# Minibinder design against a Flavobacteriia DUF5606 protein

The surface covered by the binder was a patch of largely nonpolar strands, bordered by two loops and an acidic helical edge, on a DUF5606 domain-containing protein from Flavobacteriia. The 91-residue binder met it mainly through helices 2 and 4. All structures and binding effects described here were predicted by computation, not measured.

Target sequence: MGLEKIVAISGKPGLYEIITQTKGGLIVQSLIDKKRLPINAMHNVSVLNDIAIYTYDDEIPLREVFKSINKKDGDIINHKENNATLLSFFGEVLPDFDEERVYPSNIKKVIQWYHILANANFDFSSVGENNEEEE

Starting binder: QLLKYTKADKELAIDIFSETERIVKTYSEEEAEELFVKKLNEVLESPAYKEAKNKLIVILRAIQLFQAYMNGDEKQIKRLYAYYEKILDNQ

This is the structural model for those sequences.
Amino acid sequence: MGLEKIVAISGKPGLYEIITQTKGGLIVQSLIDKKRLPINAMHNVSVLNDIAIYTYDDEIPLREVFKSINKKDGDIINHKENNATLLSFFGEVLPDFDEERVYPSNIKKVIQWYHILANANFDFSSVGENNEEEE
Amino acid sequence: QLLKYTKADKELAIDIFSETERIVKTYSEEEAEELFVKKLNEVLESPAYKEAKNKLIVILRAIQLFQAYMNGDEKQIKRLYAYYEKILDNQ
Repeated sequence: MGLEKIVAISGKPGLYEIITQTKGGLIVQSLIDKKRLPINAMHNVSVLNDIAIYTYDDEIPLREVFKSINKKDGDIINHKENNATLLSFFGEVLPDFDEERVYPSNIKKVIQWYHILANANFDFSSVGENNEEEE
Repeated sequence: QLLKYTKADKELAIDIFSETERIVKTYSEEEAEELFVKKLNEVLESPAYKEAKNKLIVILRAIQLFQAYMNGDEKQIKRLYAYYEKILDNQ
């Protein structure tokens, strides 16, 4: 399972994996409850593999942030922690993140998505833009 | 997993991206939606779709492109054409 097939859908909680095409759209499956639902051309879909996090010098792909969270020693915080805790944690994961453009709400979403992926047994060591060893 | 785009993947991408662009630039939002859905259904029967190895990803990107045009999201449109070019370059 690669991040290229993992999407977030506007207005719908959680993350989804693309399963197949149907008439007028796609069938996706929730990583949380495994329920399937159709999506169509009117749904706004974000592909996780496309997302980047601002740093002071540039930006880093979200997939690399996930790898960093996965390698971190100790427990990974809950996305419902207060803003100070979220900011402190994220500073440990990505010391160069741009605090003027990356908000606590963005960090909350990243942590929430990390836990969804982890609970679905996603293999974080397999993500990378051209990692030949992941298969 | 390294994504490698086949000739059929490229043919599918060219087919649906070019038609998506034509539709969104030519027709009203209501007409464009109807025509795009019709195109999605047409590609299910195409030889390129049947042979494509990354067909679901290509279809997803076309849906994203349609939505980006409907929302006037110029930044997303630019990103999706960059992705499209990667499909064409077999990178």

Each mutant was made from, and compared with, the best design so far. All replacements were in the binder.

## The N-terminus and the acidic edge

L2A, in the binder's N-terminal loop, was predicted to be tolerated, and the starting design stayed in place. Leucine had only grazed target E129, N130 and N131, and alanine made no steady contact, so little seemed to be at stake.

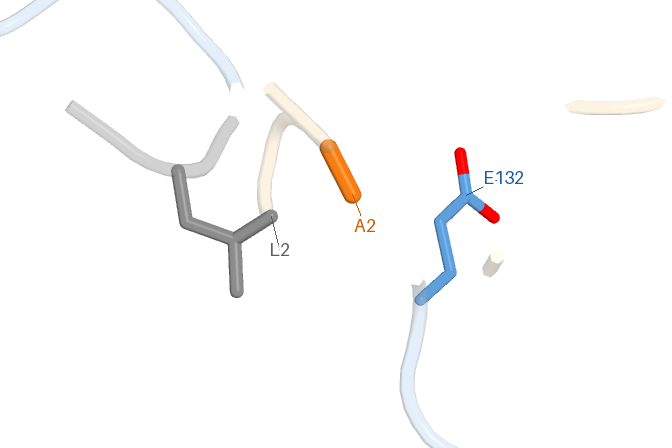
L2A near target E132, with the old binder laid onto the new pose; in the close-ups, old side chains are gray, new ones orange and target residues blue. Only one of the repeated predictions is pictured each time, with dashes for its possible hydrogen bonds; the text goes by what most predictions agree on, which may be fewer bonds.

R61H, in helix 4, was computed to be unfavorable and was dropped. Arginine had rested against target V47 and formed a salt bridge with D50. Histidine hydrogen-bonded to D50 but lost V47. Being shorter and mostly uncharged, it was probably a poorer partner for the carboxylate.

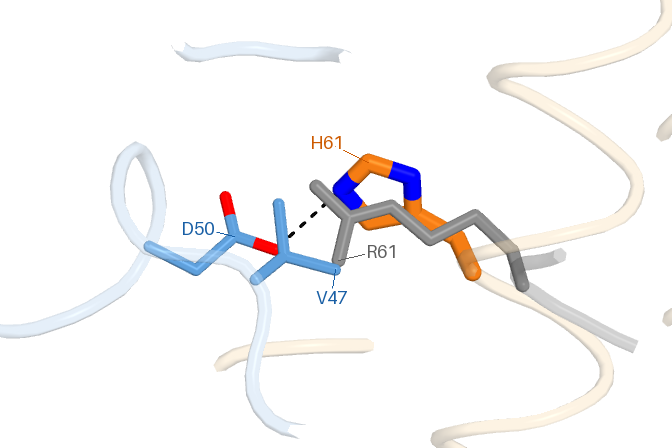
R61H beside target V47 and D50.

## Helices 2 and 4 at the target's loops

L44R with Q67R was favored by the calculation, and the pair was carried forward. In helix 2, the new arginine lay against target Q21, as leucine had. In helix 4, glutamine had touched target M42 and H43, whereas arginine also reached N44 and hydrogen-bonded to the A41 backbone. That wider reach may have helped, but this mutant could not separate the two replacements.

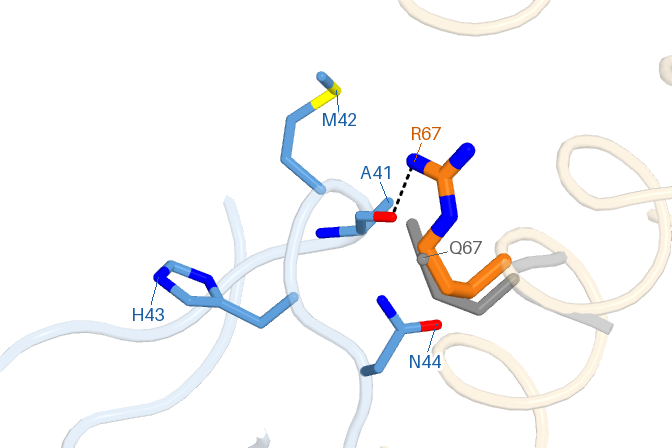
Q67R with target A41, M42, H43 and N44.

L40F, in helix 2, left predicted binding about the same and was not kept. Leucine's position had contributed a backbone hydrogen bond with target Q21. The ring instead spread over Q21, K23, G24 and G25, while binder N41 lost its bond to the K23 backbone. Gains and losses apparently cancelled.

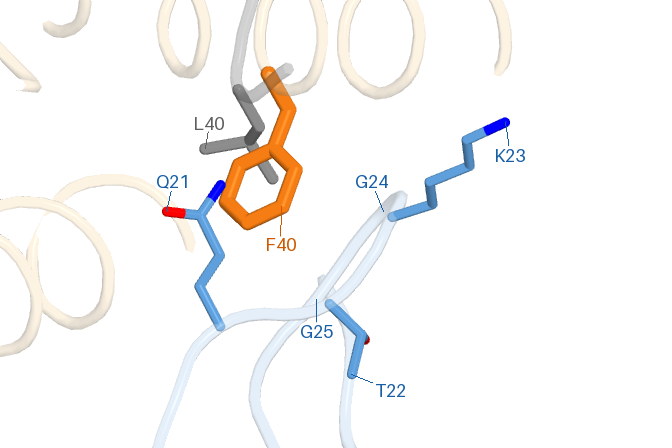
L40F beside the target stretch from Q21 to G25.

The calculation disfavored R67A, so arginine stayed. Alanine only brushed target A41 and H43, giving up the backbone hydrogen bond and the contacts with M42 and N44. Binder N71 also lost its hydrogen bond to N44. A methyl group seemed too short to engage this loop.

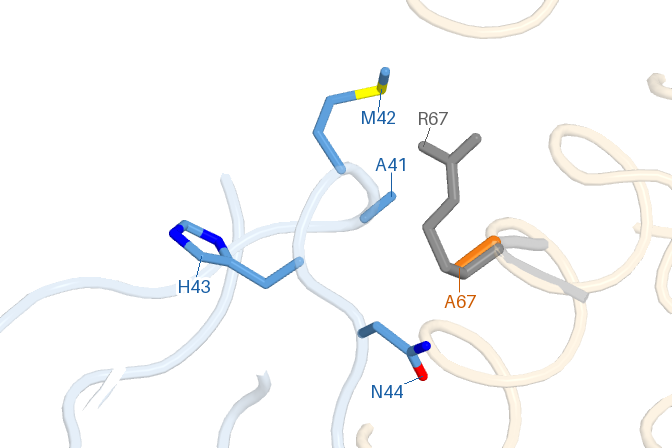
R67A facing target A41 through N44.

R67V was predicted to be strongly damaging and was discarded. Valine touched target M42 and N44, but the hydrogen bonds to A41 and from binder N71 were again missing. The contacts did not explain why it fared worse than alanine, although β-branched residues generally suit helices poorly.

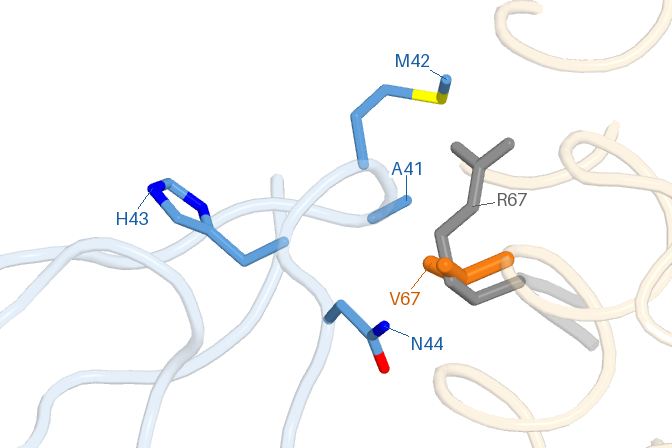
R67V with target A41, M42, H43 and N44.

R67K was computed to be unfavorable and was also set aside. Lysine lay against target M42 and hydrogen-bonded to its backbone, but lost A41, H43 and N44. Positive charge alone therefore seemed insufficient, and arginine's broad guanidinium group may have covered the loop better.

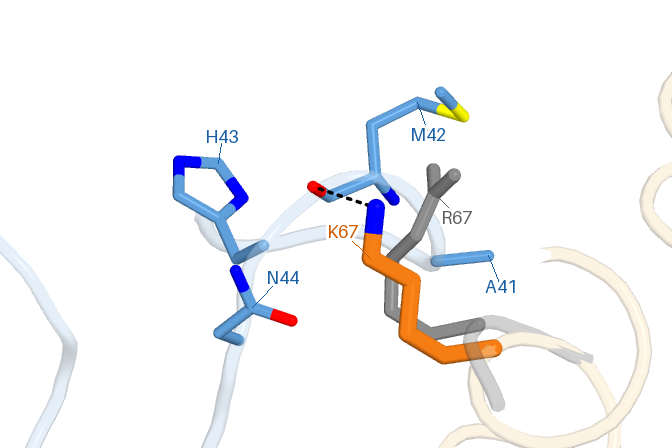
R67K beside target A41 through N44.

Together, L40E and R61K were heavily disfavored by the calculation, and neither was kept. The complex could not be modelled reliably, so the new contacts were unknown. Glutamate may have been hard to accommodate near target Q21, or lysine may have replaced arginine poorly at V47 and D50.

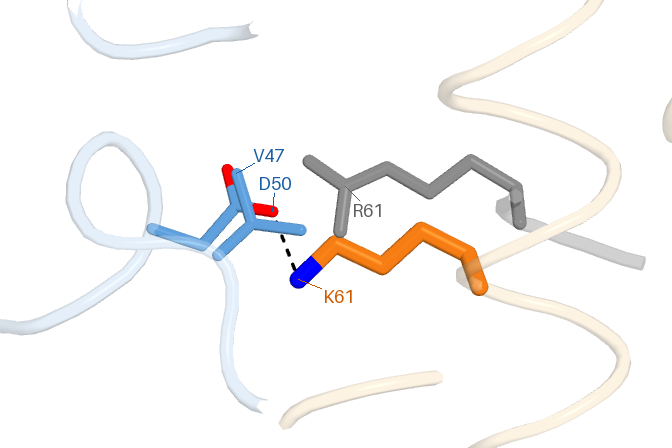
R61K with target V47 and D50.

E33F, in helix 2, was predicted to be advantageous and joined the best design so far. Glutamate had touched only target M42, while phenylalanine covered N40, A41 and M42. Binder V37 also reached target G24, and I63 reached A41. A ring plausibly suited the nonpolar alanine and methionine better than a carboxylate did.

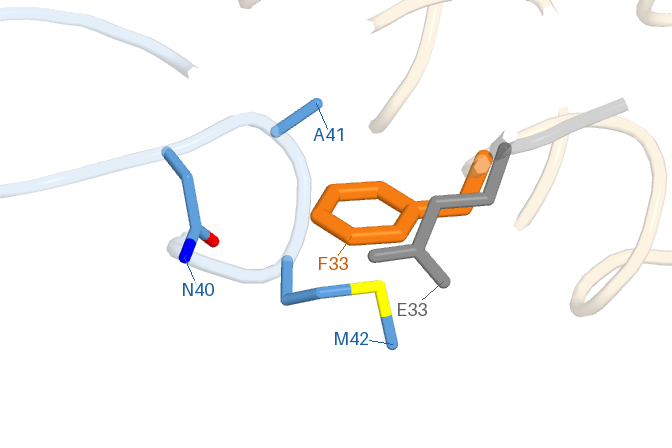
E33F with target N40, A41 and M42.

## Helix 4 along the target's strands

N54Y with Q64F was computed to be very unfavorable and was dropped. Binder loop position 54 had no steady target contact in either form. Phenylalanine at 64 lay against target V45 and V47 but could not make glutamine's hydrogen bond to the V45 backbone. Leaving that backbone without its partner may have been costly, though N54Y could also have contributed.

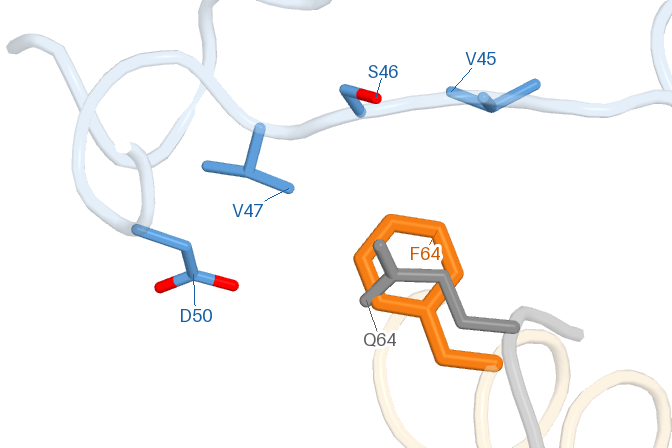
Q64F beside target V45, S46, V47 and D50.

The calculation strongly disfavored K4I with Q64K, and both were discarded. Isoleucine lost the N-terminal lysine's contact with target E132. Lysine at 64 preserved a hydrogen bond to the V45 backbone and touched V47, but binder F33 and F36 both lost target A41. A bond to V45 was evidently not enough in this pair, and neither replacement could be blamed alone.

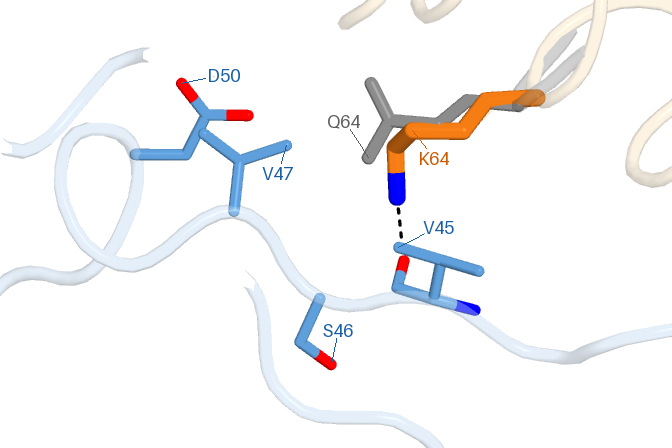
Q64K beside target V45, S46, V47 and D50.

F33M with L56K was predicted to be severely damaging and went no further. Methionine kept target A41 and M42 but lost N40. Leucine at 56 had rested on target I18, T20 and Q21, whereas lysine lost Q21 and hydrogen-bonded to the I19 backbone. A charge against this partly nonpolar strand was one possible cost, and the missing ring at 33 another.

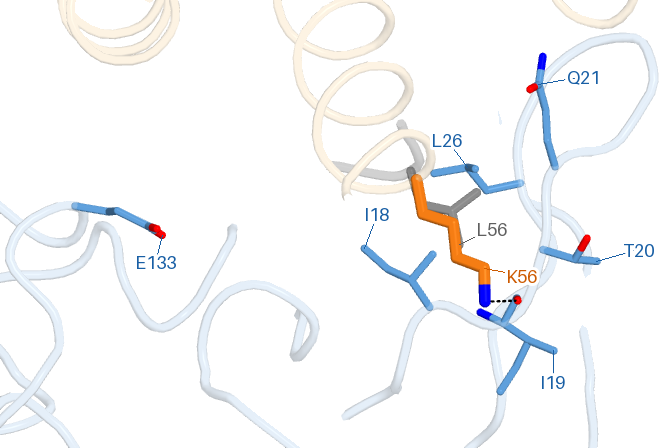
L56K with target I18 through Q21, L26 and E133.

## The surface around target A41

I63M, in helix 4, was computed to be favorable and was carried forward. Isoleucine had contacted target G25, L26 and A41, and methionine extended this to I39 and N40. Its longer, flexible side chain probably filled the space better. Nearby, binder F33 lost target A41, and R67 now hydrogen-bonded to the M42 backbone.

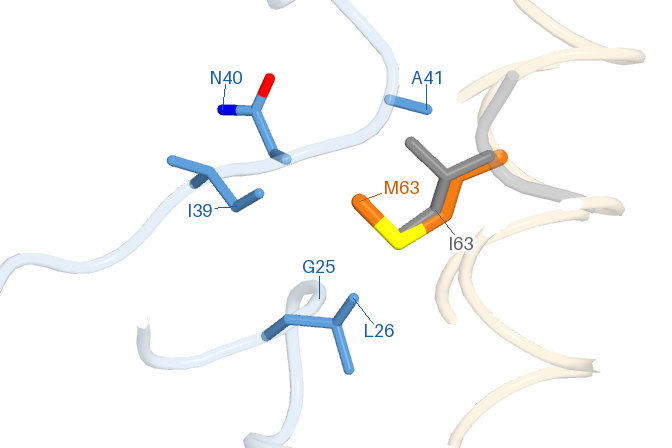
I63M among target G25, L26, I39, N40 and A41.

R61F with R67F was computed to be highly unfavorable, so both arginines remained. The ring at 61 only skimmed target V47 and D50, with no salt bridge. The ring at 67 touched A41, M42 and N44 but gave up the backbone hydrogen bond. Either loss could have mattered, as single replacements at both positions had been disfavored.

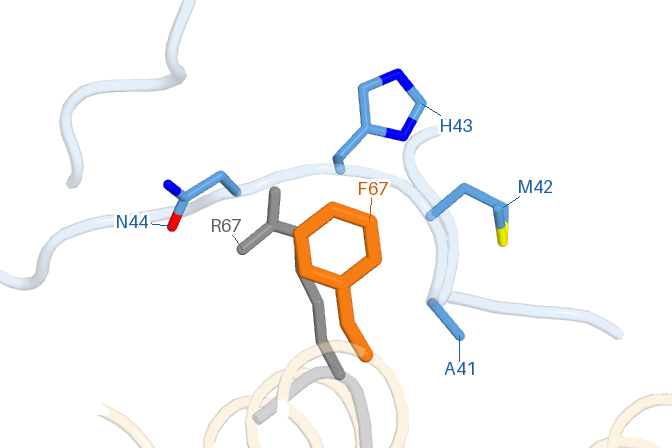
R67F with target A41, M42, H43 and N44.

K55I with F66R, both in helix 4, was strongly disfavored by the calculation and was not retained. Position 55 had no steady target contact before or after. Arginine at 66 kept phenylalanine's contact with target A41 and added a bond to its backbone, while binder M63 lost G25. The contacts did not explain so large a setback, which may have involved the binder's own packing.

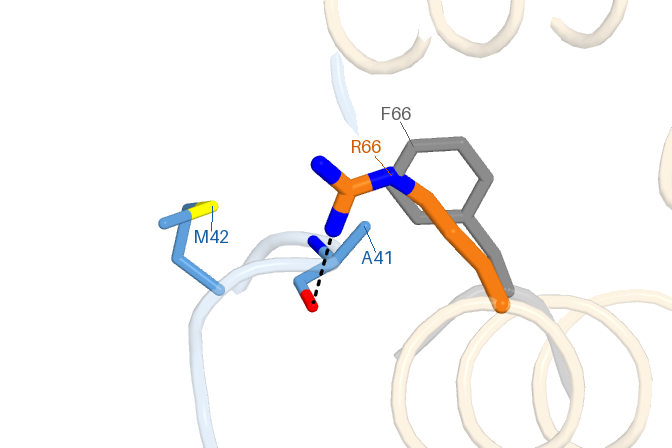
F66R beside target A41 and M42.

R44E with M63R was predicted to be very damaging and was dropped. No trustworthy binding arrangement emerged. The pair reversed the charge next to target Q21 and put a charge where methionine had met L26 and I39. Burying arginine there was a plausible but untested explanation.

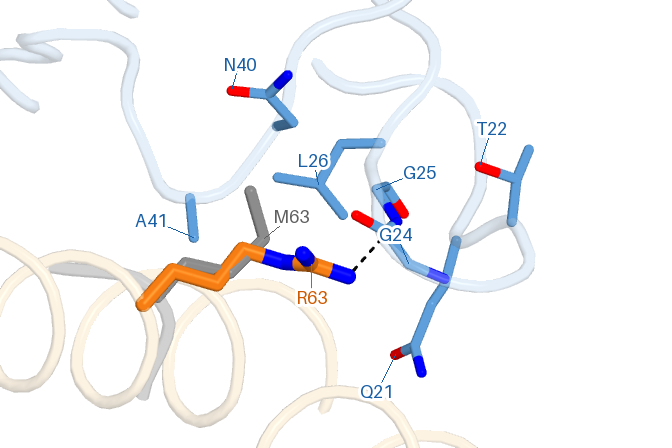
M63R with target Q21, T22, G24, G25, L26, N40 and A41.

## The N-terminus and the start of helix 4

Q1E with L3M was computed to be roughly neutral, leaving the best design so far unchanged. Glutamate lost glutamine's contact with target R63. Methionine gave up leucine's contact with target E4 and merely grazed E132. These peripheral contacts appeared to contribute little.

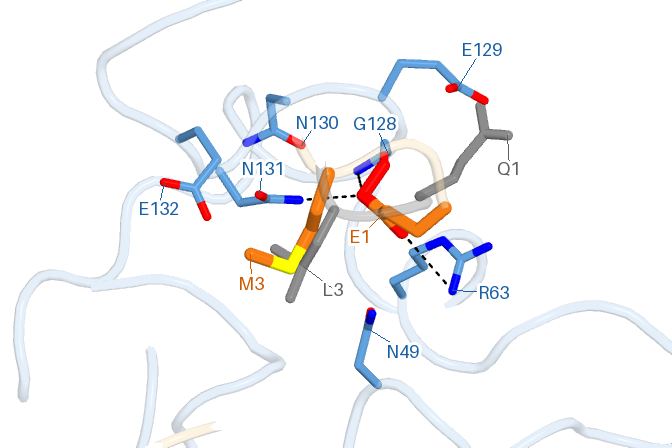
Q1E and L3M near target N49, R63 and G128 through E132.

The calculation disfavored L56N, and leucine was retained. Asparagine touched target I18, T20 and L26 and hydrogen-bonded to the backbone of I19 and Q21. Elsewhere, binder N41 lost its bond to target K23, and R61 lost V47. The new hydrogen bonds apparently did not compensate for removing a nonpolar side chain, consistent with the mutant containing L56K.

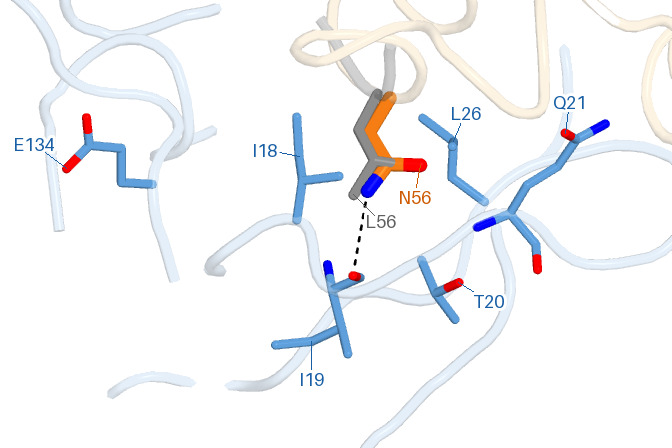
L56N with target I18 through Q21, L26 and E134.

L2N was predicted to be tolerated, with no clear gain, and was not adopted. Leucine had no steady target contact in this design, and asparagine only brushed target E4, G128 and N130. Binder Y83 gained a hydrogen bond to target D50 without evident benefit. As with alanine, position 2 seemed indifferent.

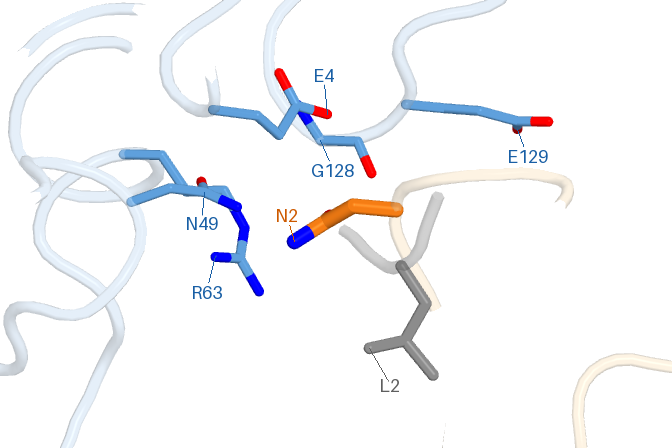
L2N near target E4, N49, R63, G128 and E129.

## The complete interface

The best design overall carried E33F, L44R, I63M and Q67R. It was computed to be far more favorable than the start, and its interface was predicted with confidence.

Final binder: QLLKYTKADKELAIDIFSETERIVKTYSEEEAFELFVKKLNEVRESPAYKEAKNKLIVILRAMQLFRAYMNGDEKQIKRLYAYYEKILDNQ

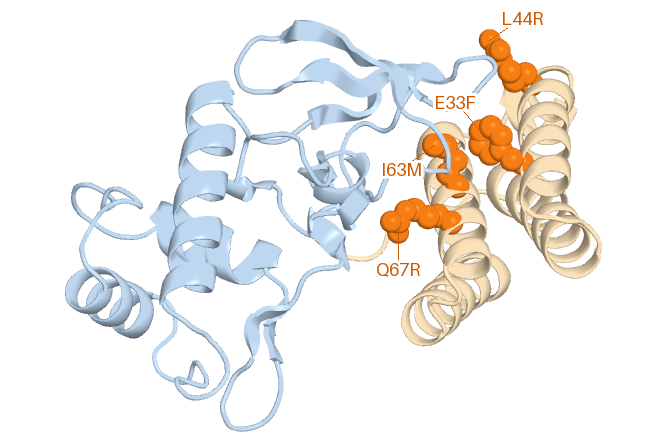
The whole final complex, with the target pale blue, the binder pale orange and side chains that differ from the start shown as orange spheres.

## What the target wants from a binder

The predictions favored nonpolar side chains over the target's strands: leucine at binder position 56 against I18 and T20, and methionine at 63 reaching L26 and I39. Binder I59 and L60 completed this patch but were never varied. At the target loop from N40 to N44, the calculation favored phenylalanine over glutamate at 33, and arginine over alanine, valine or lysine at 67. Arginine at 61 was preferred to histidine opposite target D50.

Binder Q64, bonded to the target V45 backbone, and F66, against A41, were replaced only in pairs, so the case for keeping them was less direct. The contribution of R44, beside target Q21, was never isolated. The first three binder positions tolerated the replacements tried, and position 40 accepted a ring.

The predictions argued against shortening either helix 4 arginine, against a polar residue at 56 and, more tentatively, against introducing charge at 40, 63 or 66. Extra hydrogen bonds did not rescue mutants that gave up nonpolar side chains at the interface.